# Nanobody variants against a DUF5666 domain-containing protein

The target was a DUF5666 domain-containing protein, of which the sequence below may represent one domain. The binding site combined short stretches of strand with two loops containing arginine, glycine and proline. All structures and effects on binding described here were computed, and none was measured.

Target sequence: MNLSRRILPVMLLLPAAAMAQQPARRGPNGGPVVTADGHPIELVLSGTTLTLFVSEENGRPMSSARANGRVTVQAAGQTATVTLAPAEPNRLVGTLAAPLAPGARVVFTGTLSDGHRVTARYVVE

Starting nanobody sequence: EVQLLESGGGLVQPGGSLRLSCAASGRTSSINGTGWFRQAPGKGREFVATIKVKKGKTYYGDSVKGRFTISRDNSKNTAYLQMNSLRAEDTAVYYCAAWGEYLSYSGQYVVVYYWGQGTQVTVSS

Predicted complex (target, then binder):
């Protein structure tokens, strides 16, 4: 290219722009959603706070008042278990020792307010 | 991919009415349900109403039940939200949503959401 010896790095932002323009396929709270026994469960990570939002299949929030469970997180060859506490109206919340990096695995195992025992698995993006 | 186009928002006085529309295009055969969520400033997205594509069953959030009616014209792939008896607390950006379940490579079903651009509803005297 003889117009300029300078590489045009600013014009090569397509990968970032394409990622920024890609439609969000995340749930109502911005996290990945999986179905466990017919219940959508959304994982949201914010700093060291891990939140699961539980919904009925129709998208309506499902009470967490009688729910319980734990998450097992695996990152960098280390495994830790975090007990979750219910938080109204439809959350289970836990505190991590440190923020999770992309690639970390999160496995929820617990009992929902309707008595069903469920497992949900996520890979942090 | 599924694209959602919302319309019908605006400014209305308390006690007034508005009708929102959400037209779906693209691979609409993969959608299990559609509906609306809303987001007021500084808050998360609140469930408003959903309708199942196949059987047309409807579901409402407690704050809108009896005032809002969701419906769907399957021939046009379009959902409608009739909002009556509007109150100041209904002021929000209203997002059309559609979702389907997909089997992931891990053998777990994931829920994929598609979102509209949002339409502002302002209820003010």
């Amino acid at each position: 290219m003889n117009l300029s010896r300078r590489i045009l790095p600013v014009m090569l932002l397509l990968p970032a722009a394409a990622m920024a323009q890609q439609p969000a396929r995340r749930g109502p709270n911005g996290g990945p959603v999986v179905t466990a026994d017919g219940h959508p469960i959304e994982l949201v990570l914010s700093g060291t706070t891990l939140t699961l939002f539980v919904s009925e299949e129709n998208g309506r929030p499902m009470s967490s008042a009688r729910a319980n469970g734990r998450v097992t997180v695996q990152a960098a060859g280390q495994t830790a278990t975090v007990t979750l506490a219910p938080a109204e109206p439809n959350r289970l919340v836990g505190t991590l020792a440190a923020p999770l990096a992309p690639g970390a695995r999160v496995v929820f195992t617990g009992t929902l307010s309707d008595g069903h025992r469920v497992t949900a698995r996520y890979v942090v993006e | 991919e599924v694209q959602l186009l919302e319309s019908g928002g605006g400014l209305v006085q308390p006690g007034g009415s508005l009708r929102l529309s959400c037209a779906a295009s693209g691979r609409t055969s993969s959608i299990n349900g559609t509906g609306w969520f809303r987001q007021a400033p500084g808050k998360g997205r609140e469930f408003v109403a959903t309708i199942k594509v196949k059987k047309g069953k409807t579901y409402y959030g407690d704050s809108v039940k009896g005032r809002f009616t969701i419906s769907r014209d399957n021939s046009k792939n379009t959902a409608y939200l009739q909002m009556n008896s509007l109150r100041a607390e209904d002021t929000a950006v209203y997002y059309c949503a559609a979702w389907g379940e997909y089997l992931s490579y891990s053998g777990q079903y994931v829920v994929v959401y598609y979102w509209g651009q949002g339409t502002q509803v302002t209820v003010s005297s």

Residues are numbered sequentially along each chain, not by an antibody scheme. In the starting model, the nanobody's CDR3 ran along the target strand from Val33 to Thr35 and reached Arg121. CDR2 faced the target loop from Glu57 to Pro61, while CDR3 and framework residues met the loop from Ala24 to Pro28. All changes were made in the nanobody, and each mutant was compared with the template, the best design up to that point.

## 1. Positions 50 and 59

Changing threonine 50 to serine and tyrosine 59 to isoleucine, both in CDR2, was predicted to stabilize the complex. Ser50 kept the hydrogen bond to the backbone of target Asn58, so threonine's methyl group was not needed for that bond. Tyr59 had rested against Asn58, whereas Ile59 contacted both Asn58 and target Arg60, whose long aliphatic stem can accommodate a nonpolar neighbor. The wider contact may have helped, although the changes were not separated. This mutant became the template.

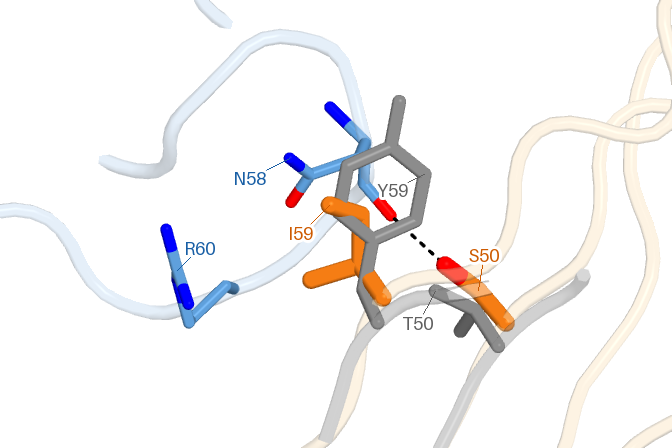
Tyrosine 59 to isoleucine and threonine 50 to serine, with old side chains in gray, new ones in orange, and target Asn58 and Arg60 in blue. These views use one predicted model apiece and draw its polar contacts as dashes; the discussion ignores those that don't recur across predictions.

## 2. Positions 111, 112 and 114

With valine 111 to leucine, valine 112 to isoleucine and tyrosine 114 to aspartate in CDR3, predicted affinity rose. Leu111 retained the backbone hydrogen bond and side-chain contact with target Val33 and also reached target Pro40, a suitable partner for a longer hydrophobic residue. Ile112 lay against target Arg25, as valine had. Tyr114 had only grazed target Ala24, but Asp114 formed a salt bridge with Arg25. The binding pose also shifted, and the gain could not be assigned to one change. All three were carried forward.

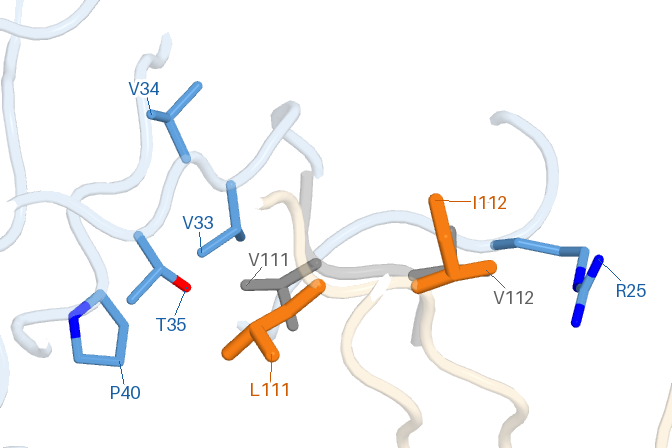
Valine 111 to leucine and valine 112 to isoleucine, shown with target Arg25, Val33, Val34, Thr35 and Pro40.

## 3. Positions 102, 104, 111 and 114

The CDR3 changes tyrosine 102 to arginine, serine 104 to threonine, leucine 111 to arginine and aspartate 114 to tyrosine were together predicted to stabilize the complex. Arg111 preserved leucine's contacts with target Val33 and Pro40 and added a hydrogen bond to the backbone of target Glu57. Its aliphatic stem and polar tip appeared suited to bridging the strand and the loop. Nanobody Glu101, already hydrogen-bonded to target Thr35, now also rested against it.

Positions 102 and 104 made no persistent target contact before or after. Restoring Tyr114 removed the salt bridge to target Arg25, which was therefore dispensable in this combination. The contacts suggested Arg111 as a contributor without isolating it. This mutant became the template.

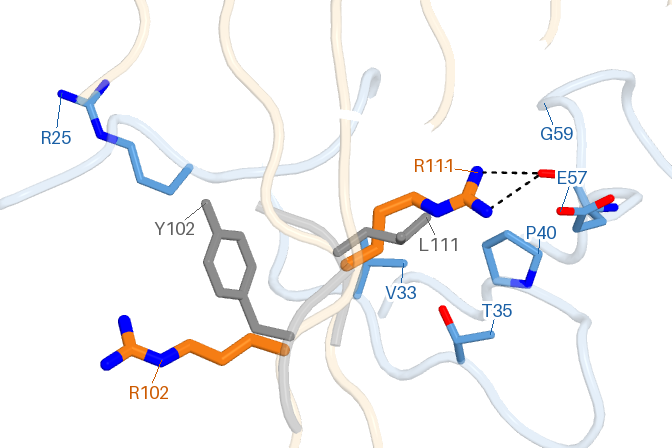
Leucine 111 to arginine and tyrosine 102 to arginine, shown with target residues including Val33, Thr35, Pro40 and Glu57.

## 4. Positions 50 and 111

Combining serine 50 to arginine in CDR2 with arginine 111 to leucine in CDR3 was predicted to destabilize the complex severely. No reliable binding pose emerged, so the new contacts were unknown. In the template, Ser50 bonded to the backbone of target Asn58, and Arg111 to that of target Glu57, which leucine's side chain cannot do. Because Leu111 had been accommodated in mutant 2, the likelier problem was a bulky, charged arginine in place of the small serine. Neither change was kept.

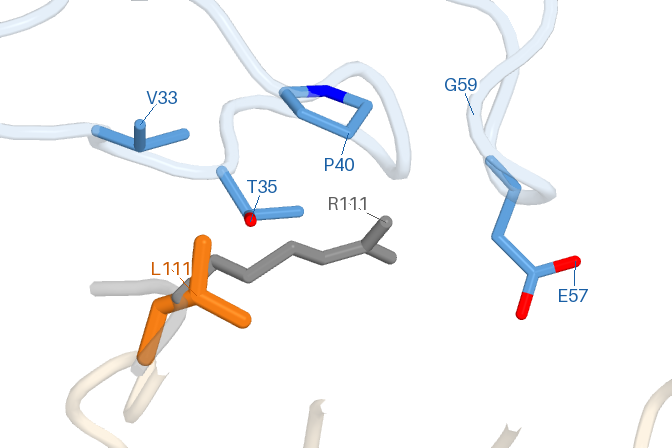
Arginine 111 to leucine, overlaid on the template's pose near target Val33, Pro40 and Glu57.

## 5. Positions 27, 106, 111 and 114

When arginine 27 to tyrosine in CDR1 accompanied serine 106 to aspartate, arginine 111 to lysine and tyrosine 114 to arginine in CDR3, predicted affinity fell sharply. The mutant could not be placed reliably on the target. Nanobody Arg27 and Tyr114 had made no lasting contacts, while the Ser106 backbone had bonded to target Arg121. Lysine is shorter than arginine and might not have bridged target Val33, Pro40 and Glu57. Arg114 might also have been repelled by target Arg25. These explanations remained untested, and the template was retained.

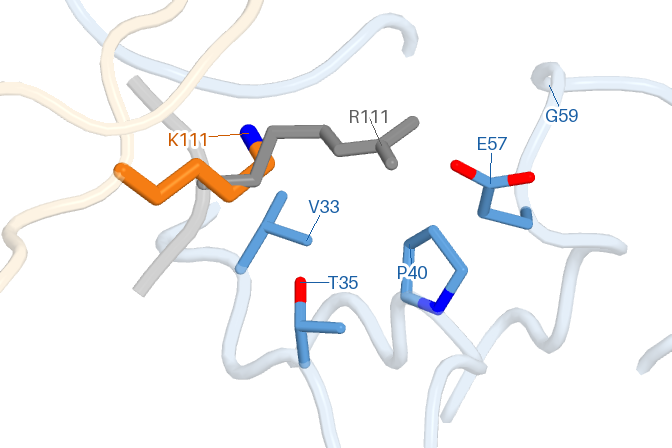
Arginine 111 to lysine, overlaid on the template's pose near target Val33, Pro40 and Glu57.

## 6. Positions 109 and 113

Tyrosine 109 to asparagine and tyrosine 113 to phenylalanine, both in CDR3, left predicted affinity essentially unchanged. Position 109 still paired with target Thr35 through backbone atoms, an interaction that needs no particular side chain. Phe113 covered the same target residues as tyrosine: Arg26, Gly27, Pro28 and Val33. This suggested that the ring supplied the contact and the hydroxyl added little. The changes were not adopted.

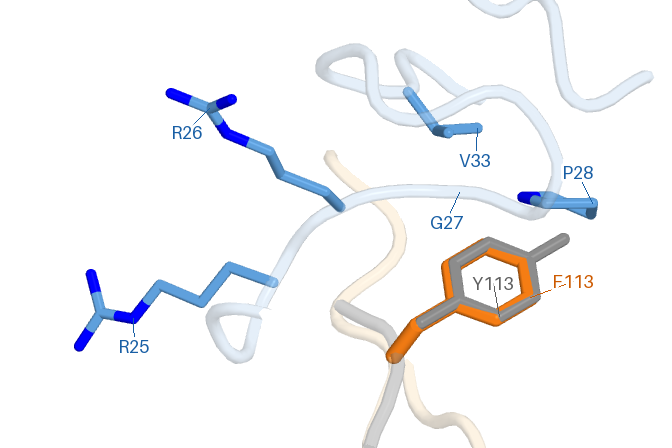
Tyrosine 113 to phenylalanine, with the template overlaid on the mutant's pose near target Arg26, Gly27, Pro28 and Val33.

## 7. Positions 106, 109, 111 and 113

Serine 106 to glycine, tyrosine 109 to tryptophan, arginine 111 to glycine and tyrosine 113 to tryptophan, all in CDR3, were predicted to destabilize the complex strongly. Gly111 lost the side-chain contacts with target Val33, Pro40 and Glu57. The larger Trp113 stayed on the target loop from Arg26 to Pro28 but no longer touched Val33. Gly106 gave up the hydrogen bond to target Arg121, and nanobody Ile112 left target Arg25.

The backbone bonds from positions 109 and 111 to target Thr35 and Val33 survived. Strand pairing alone therefore seemed insufficient without the surrounding side-chain contacts, and the added glycines may also have loosened CDR3. The mutant was discarded.

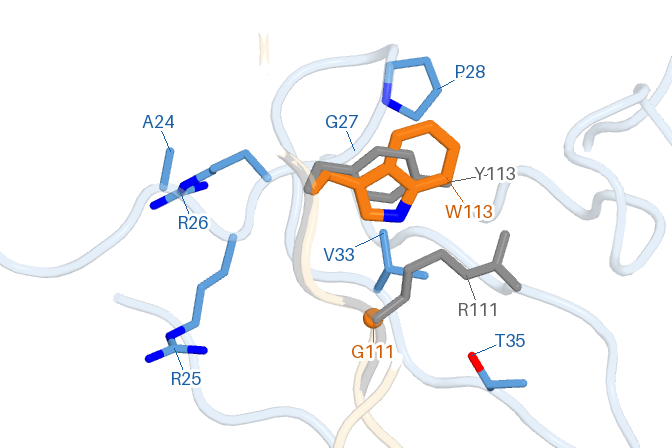
Tyrosine 113 to tryptophan and arginine 111 to glycine, shown with target Ala24 through Pro28, Val33 and Thr35.

## 8. Positions 59 and 111

Isoleucine 59 to tyrosine in CDR2, paired with arginine 111 to threonine in CDR3, had no appreciable effect on predicted stability. Tyr59 contacted both target Asn58 and Arg60, showing that this reach was not unique to isoleucine. The short Thr111 stayed on target Val33 and lost Pro40 and Glu57, but hydrogen-bonded to target Thr35 through its backbone and hydroxyl.

Elsewhere, nanobody Trp99 bonded to the Glu57 backbone, nanobody Val110 settled against target Val34, and nanobody Glu101 lost its bond to Thr35. The gains and losses apparently balanced, and the template stayed in place.

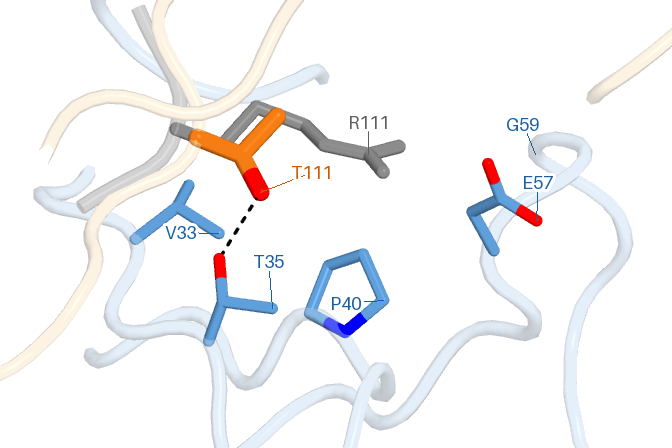
Arginine 111 to threonine, shown with target Val33, Thr35, Pro40, Glu57 and Gly59.

## 9. Positions 101, 109, 110 and 114

After glutamate 101 to asparagine, tyrosine 109 to histidine, valine 110 to glycine and tyrosine 114 to asparagine in CDR3, predicted affinity fell markedly. The shorter Asn101 lost glutamate's hydrogen bond to target Thr35 and hardly reached that residue. His109 kept the backbone pairing with Thr35. Position 110 touched the target strand only lightly as either residue, and Asn114 merely brushed target Ala24. New contacts from nanobody Ser106 to target Arg121 and from nanobody Gln108 to the target Thr119 backbone did not compensate.

Mutant 8 had tolerated losing the Glu101 bond, though with replacement bonds to Thr35. Here its unreplaced loss, or greater strand flexibility from Gly110, may have been responsible. None of the changes was kept.

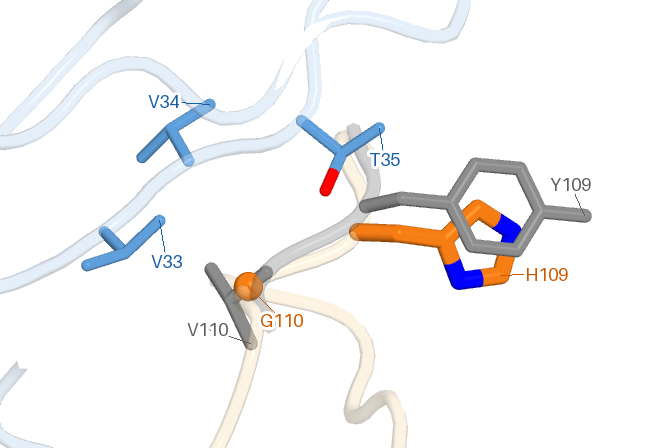
Tyrosine 109 to histidine and valine 110 to glycine, shown with target Val33, Val34 and Thr35.

## 10. Positions 111 and 113

The CDR3 pair arginine 111 to lysine and tyrosine 113 to valine was predicted to destabilize the complex greatly. The model gave no dependable pose. In the template, both residues contacted target Val33, with Arg111 extending to target Pro40 and Glu57 and Tyr113 covering target Arg26 through Pro28. Valine was probably too small to replace the ring. Lys111 had also appeared in mutant 5, but never alone, so its own effect remained uncertain. The template was unchanged.

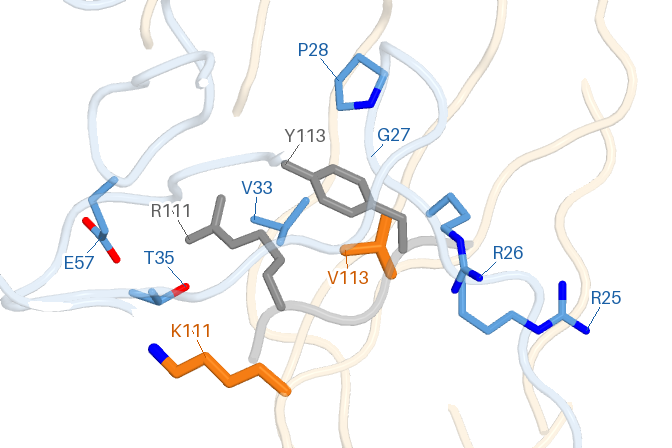
Arginine 111 to lysine and tyrosine 113 to valine, overlaid on the template's pose near target Arg25 through Pro28, Val33 and Glu57.

## 11. Positions 50 and 111

With serine 50 to threonine in CDR2 and arginine 111 to threonine in CDR3, predicted affinity fell steeply. As in mutant 8, Thr111 exchanged target Pro40 and Glu57 for bonds to target Thr35, nanobody Val110 gained contact with target Val34, and nanobody Glu101 lost its Thr35 bond. This time, however, nanobody Trp99 gained no bond to Glu57, and Thr50 lost the bond to the target Asn58 backbone.

Weakening both attachments to this loop may explain the decline. Thr50 had made its bond in the starting design, so its effect appeared to depend on context, and mutant 8 also differed at position 59. The pair was not carried forward.

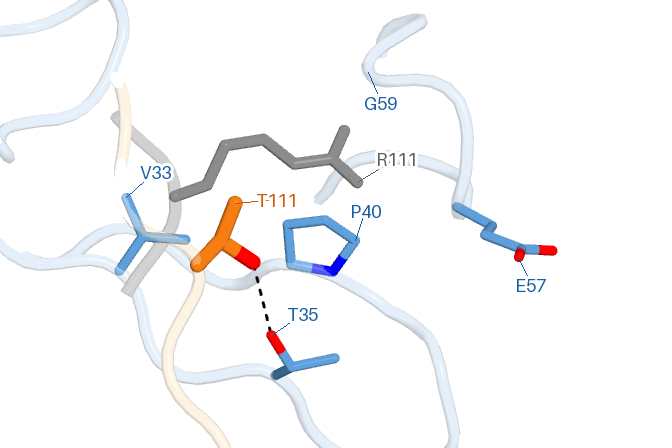
Arginine 111 to threonine, with target Val33, Thr35, Pro40, Glu57 and Gly59 drawn.

## 12. Positions 50, 101 and 109

Serine 50 to isoleucine in CDR2, together with glutamate 101 to tyrosine and tyrosine 109 to threonine in CDR3, was predicted to destabilize the complex substantially. No trustworthy pose was obtained. Isoleucine lacked the hydroxyl that Ser50 had offered to the target Asn58 backbone, and Tyr101 put a bulky ring where glutamate had bonded to target Thr35. Thr109 seemed a less likely cause, since the backbone pairing with Thr35 had accepted varied side chains. The template was retained.

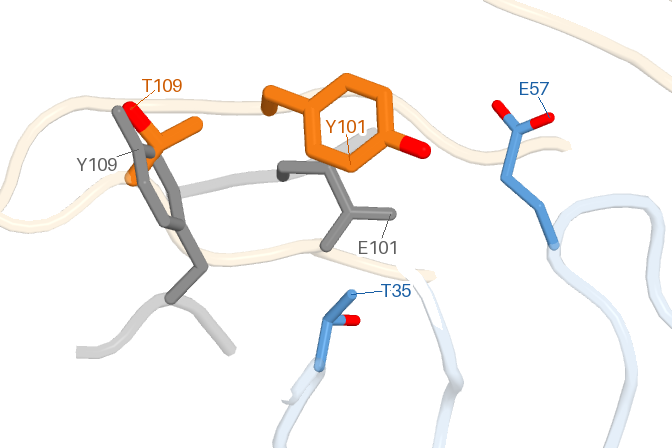
Tyrosine 109 to threonine and glutamate 101 to tyrosine, overlaid on the template's pose near target Thr35 and Glu57.

## 13. Positions 111 and 112

Arginine 111 to tryptophan and isoleucine 112 to serine in CDR3 produced a large fall in predicted affinity. The binding orientation was unresolved. A rigid indole may have fitted poorly where the flexible arginine ran past target Val33 and Pro40 to Glu57. Serine also offered little nonpolar surface to replace isoleucine against the stem of target Arg25. Either change could have contributed, and both were dropped.

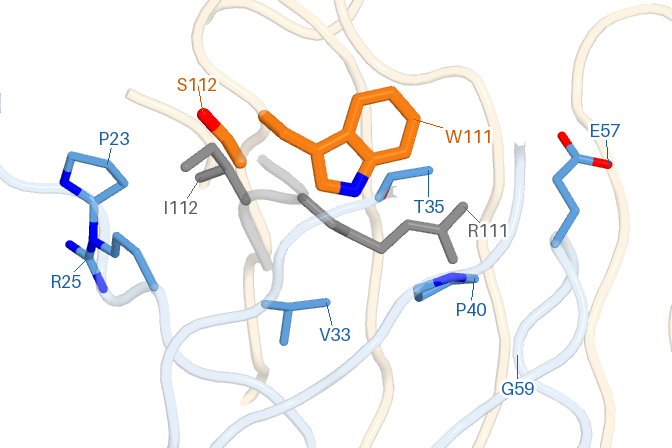
Arginine 111 to tryptophan and isoleucine 112 to serine, overlaid on the template's pose near target Arg25, Val33, Pro40 and Glu57.

## 14. Positions 34, 106, 109 and 112

Threonine 34 to methionine in CDR1, with serine 106 to threonine, tyrosine 109 to lysine and isoleucine 112 to valine in CDR3, left predicted affinity about level. Nanobody position 34 had no sustained target contact as either residue. Thr106 lost the backbone bond to target Arg121, suggesting that this bond contributed little. Lys109 maintained the backbone pairing with target Thr35, and Val112 lay against target Arg25 as isoleucine had. The mutant did not replace the template.

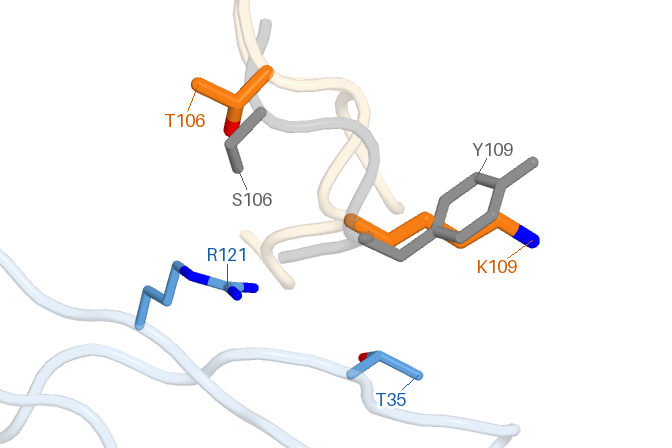
Tyrosine 109 to lysine and serine 106 to threonine, shown with target Thr35 and Arg121.

## 15. Positions 50, 52, 99 and 113

Serine 50 to asparagine and lysine 52 to glutamine in CDR2, plus tryptophan 99 to leucine and tyrosine 113 to phenylalanine in CDR3, were predicted to destabilize the complex considerably. Asn50 touched target Asn58 but lost the bond to its backbone. Neutral Gln52 lost both lysine's salt bridge to target Glu57 and its contact with Asn58, and Leu99 lacked even tryptophan's light contact with those residues. Nanobody Arg111 left target Pro40, while nanobody Ile112 gained contact with target Ala24.

Phe113 preserved the ring's contacts, as in mutant 6. The loss thus more plausibly arose from a weakened hold on Glu57 and Asn58. The template was retained.

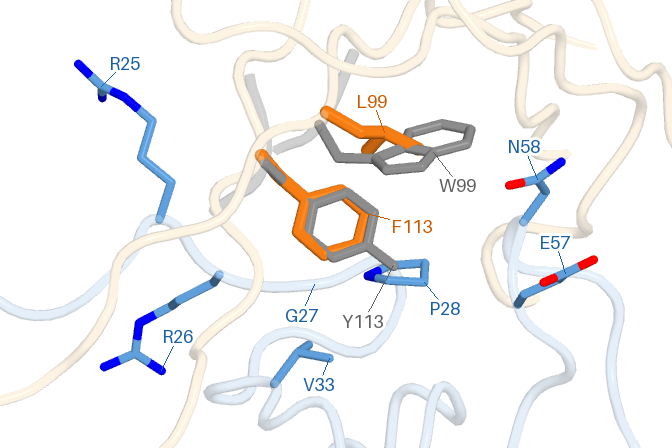
Tyrosine 113 to phenylalanine and tryptophan 99 to leucine, shown with target Arg25 through Pro28, Val33, Glu57 and Asn58.

## Final design and target preferences

Mutant 3 was the best design overall, with a confidently modelled interface and a predicted affinity far above that of the starting nanobody. It differed from the start by Ser50, Ile59, Arg102, Thr104, Arg111 and Ile112.

Final nanobody sequence: EVQLLESGGGLVQPGGSLRLSCAASGRTSSINGTGWFRQAPGKGREFVASIKVKKGKTIYGDSVKGRFTISRDNSKNTAYLQMNSLRAEDTAVYYCAAWGERLTYSGQYVRIYYWGQGTQVTVSS

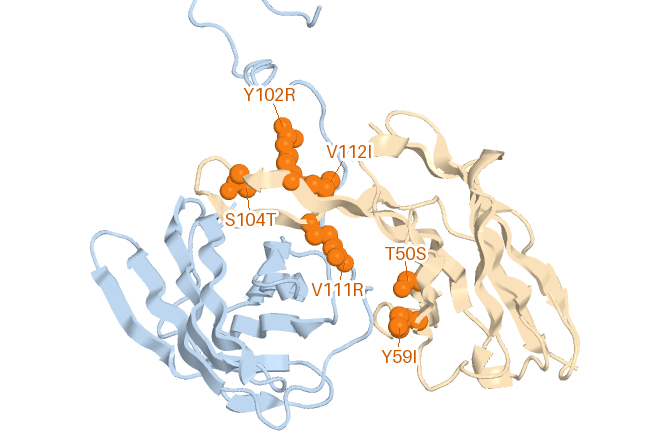
The final complex, with the target in pale blue, the nanobody in pale orange, and side chains that differ from the start as orange spheres.

Along the target strand from Val33 to Thr35, the predictions favored backbone pairing through nanobody positions 109 and 111, supported by side-chain contacts. Position 109 accepted tyrosine, asparagine or lysine. Arginine at 111 linked target Val33, Pro40 and Glu57, and threonine matched it in only one context. Nanobody Glu101 supplied a hydrogen bond to Thr35, and Gln108 contacted target Val34 and Arg121.

At the target loop from Glu57 to Pro61, the predictions favored a small hydroxyl-bearing residue at nanobody position 50, preferably serine, a positive lysine at 52, and isoleucine or tyrosine at 59. At the target loop from Arg25 to Pro28, they favored isoleucine or valine at 112 and tyrosine or phenylalanine at 113. Nanobody framework residues Phe37, Arg45 and Trp115 surrounded target Pro28, Phe47 lay against target Gly59 through Pro61, and Glu1 paired with target Arg25. These were never varied, nor was nanobody Lys65, whose positive charge lay close to target Arg60.

The predictions disfavored designs with larger or nonpolar residues at nanobody position 50, glutamine at 52, asparagine or tyrosine at 101, glycine at 110, glycine, lysine or tryptophan at 111, serine at 112, and valine or tryptophan at 113. Each appeared only alongside other changes, so the case for avoiding any one of them remained an inference.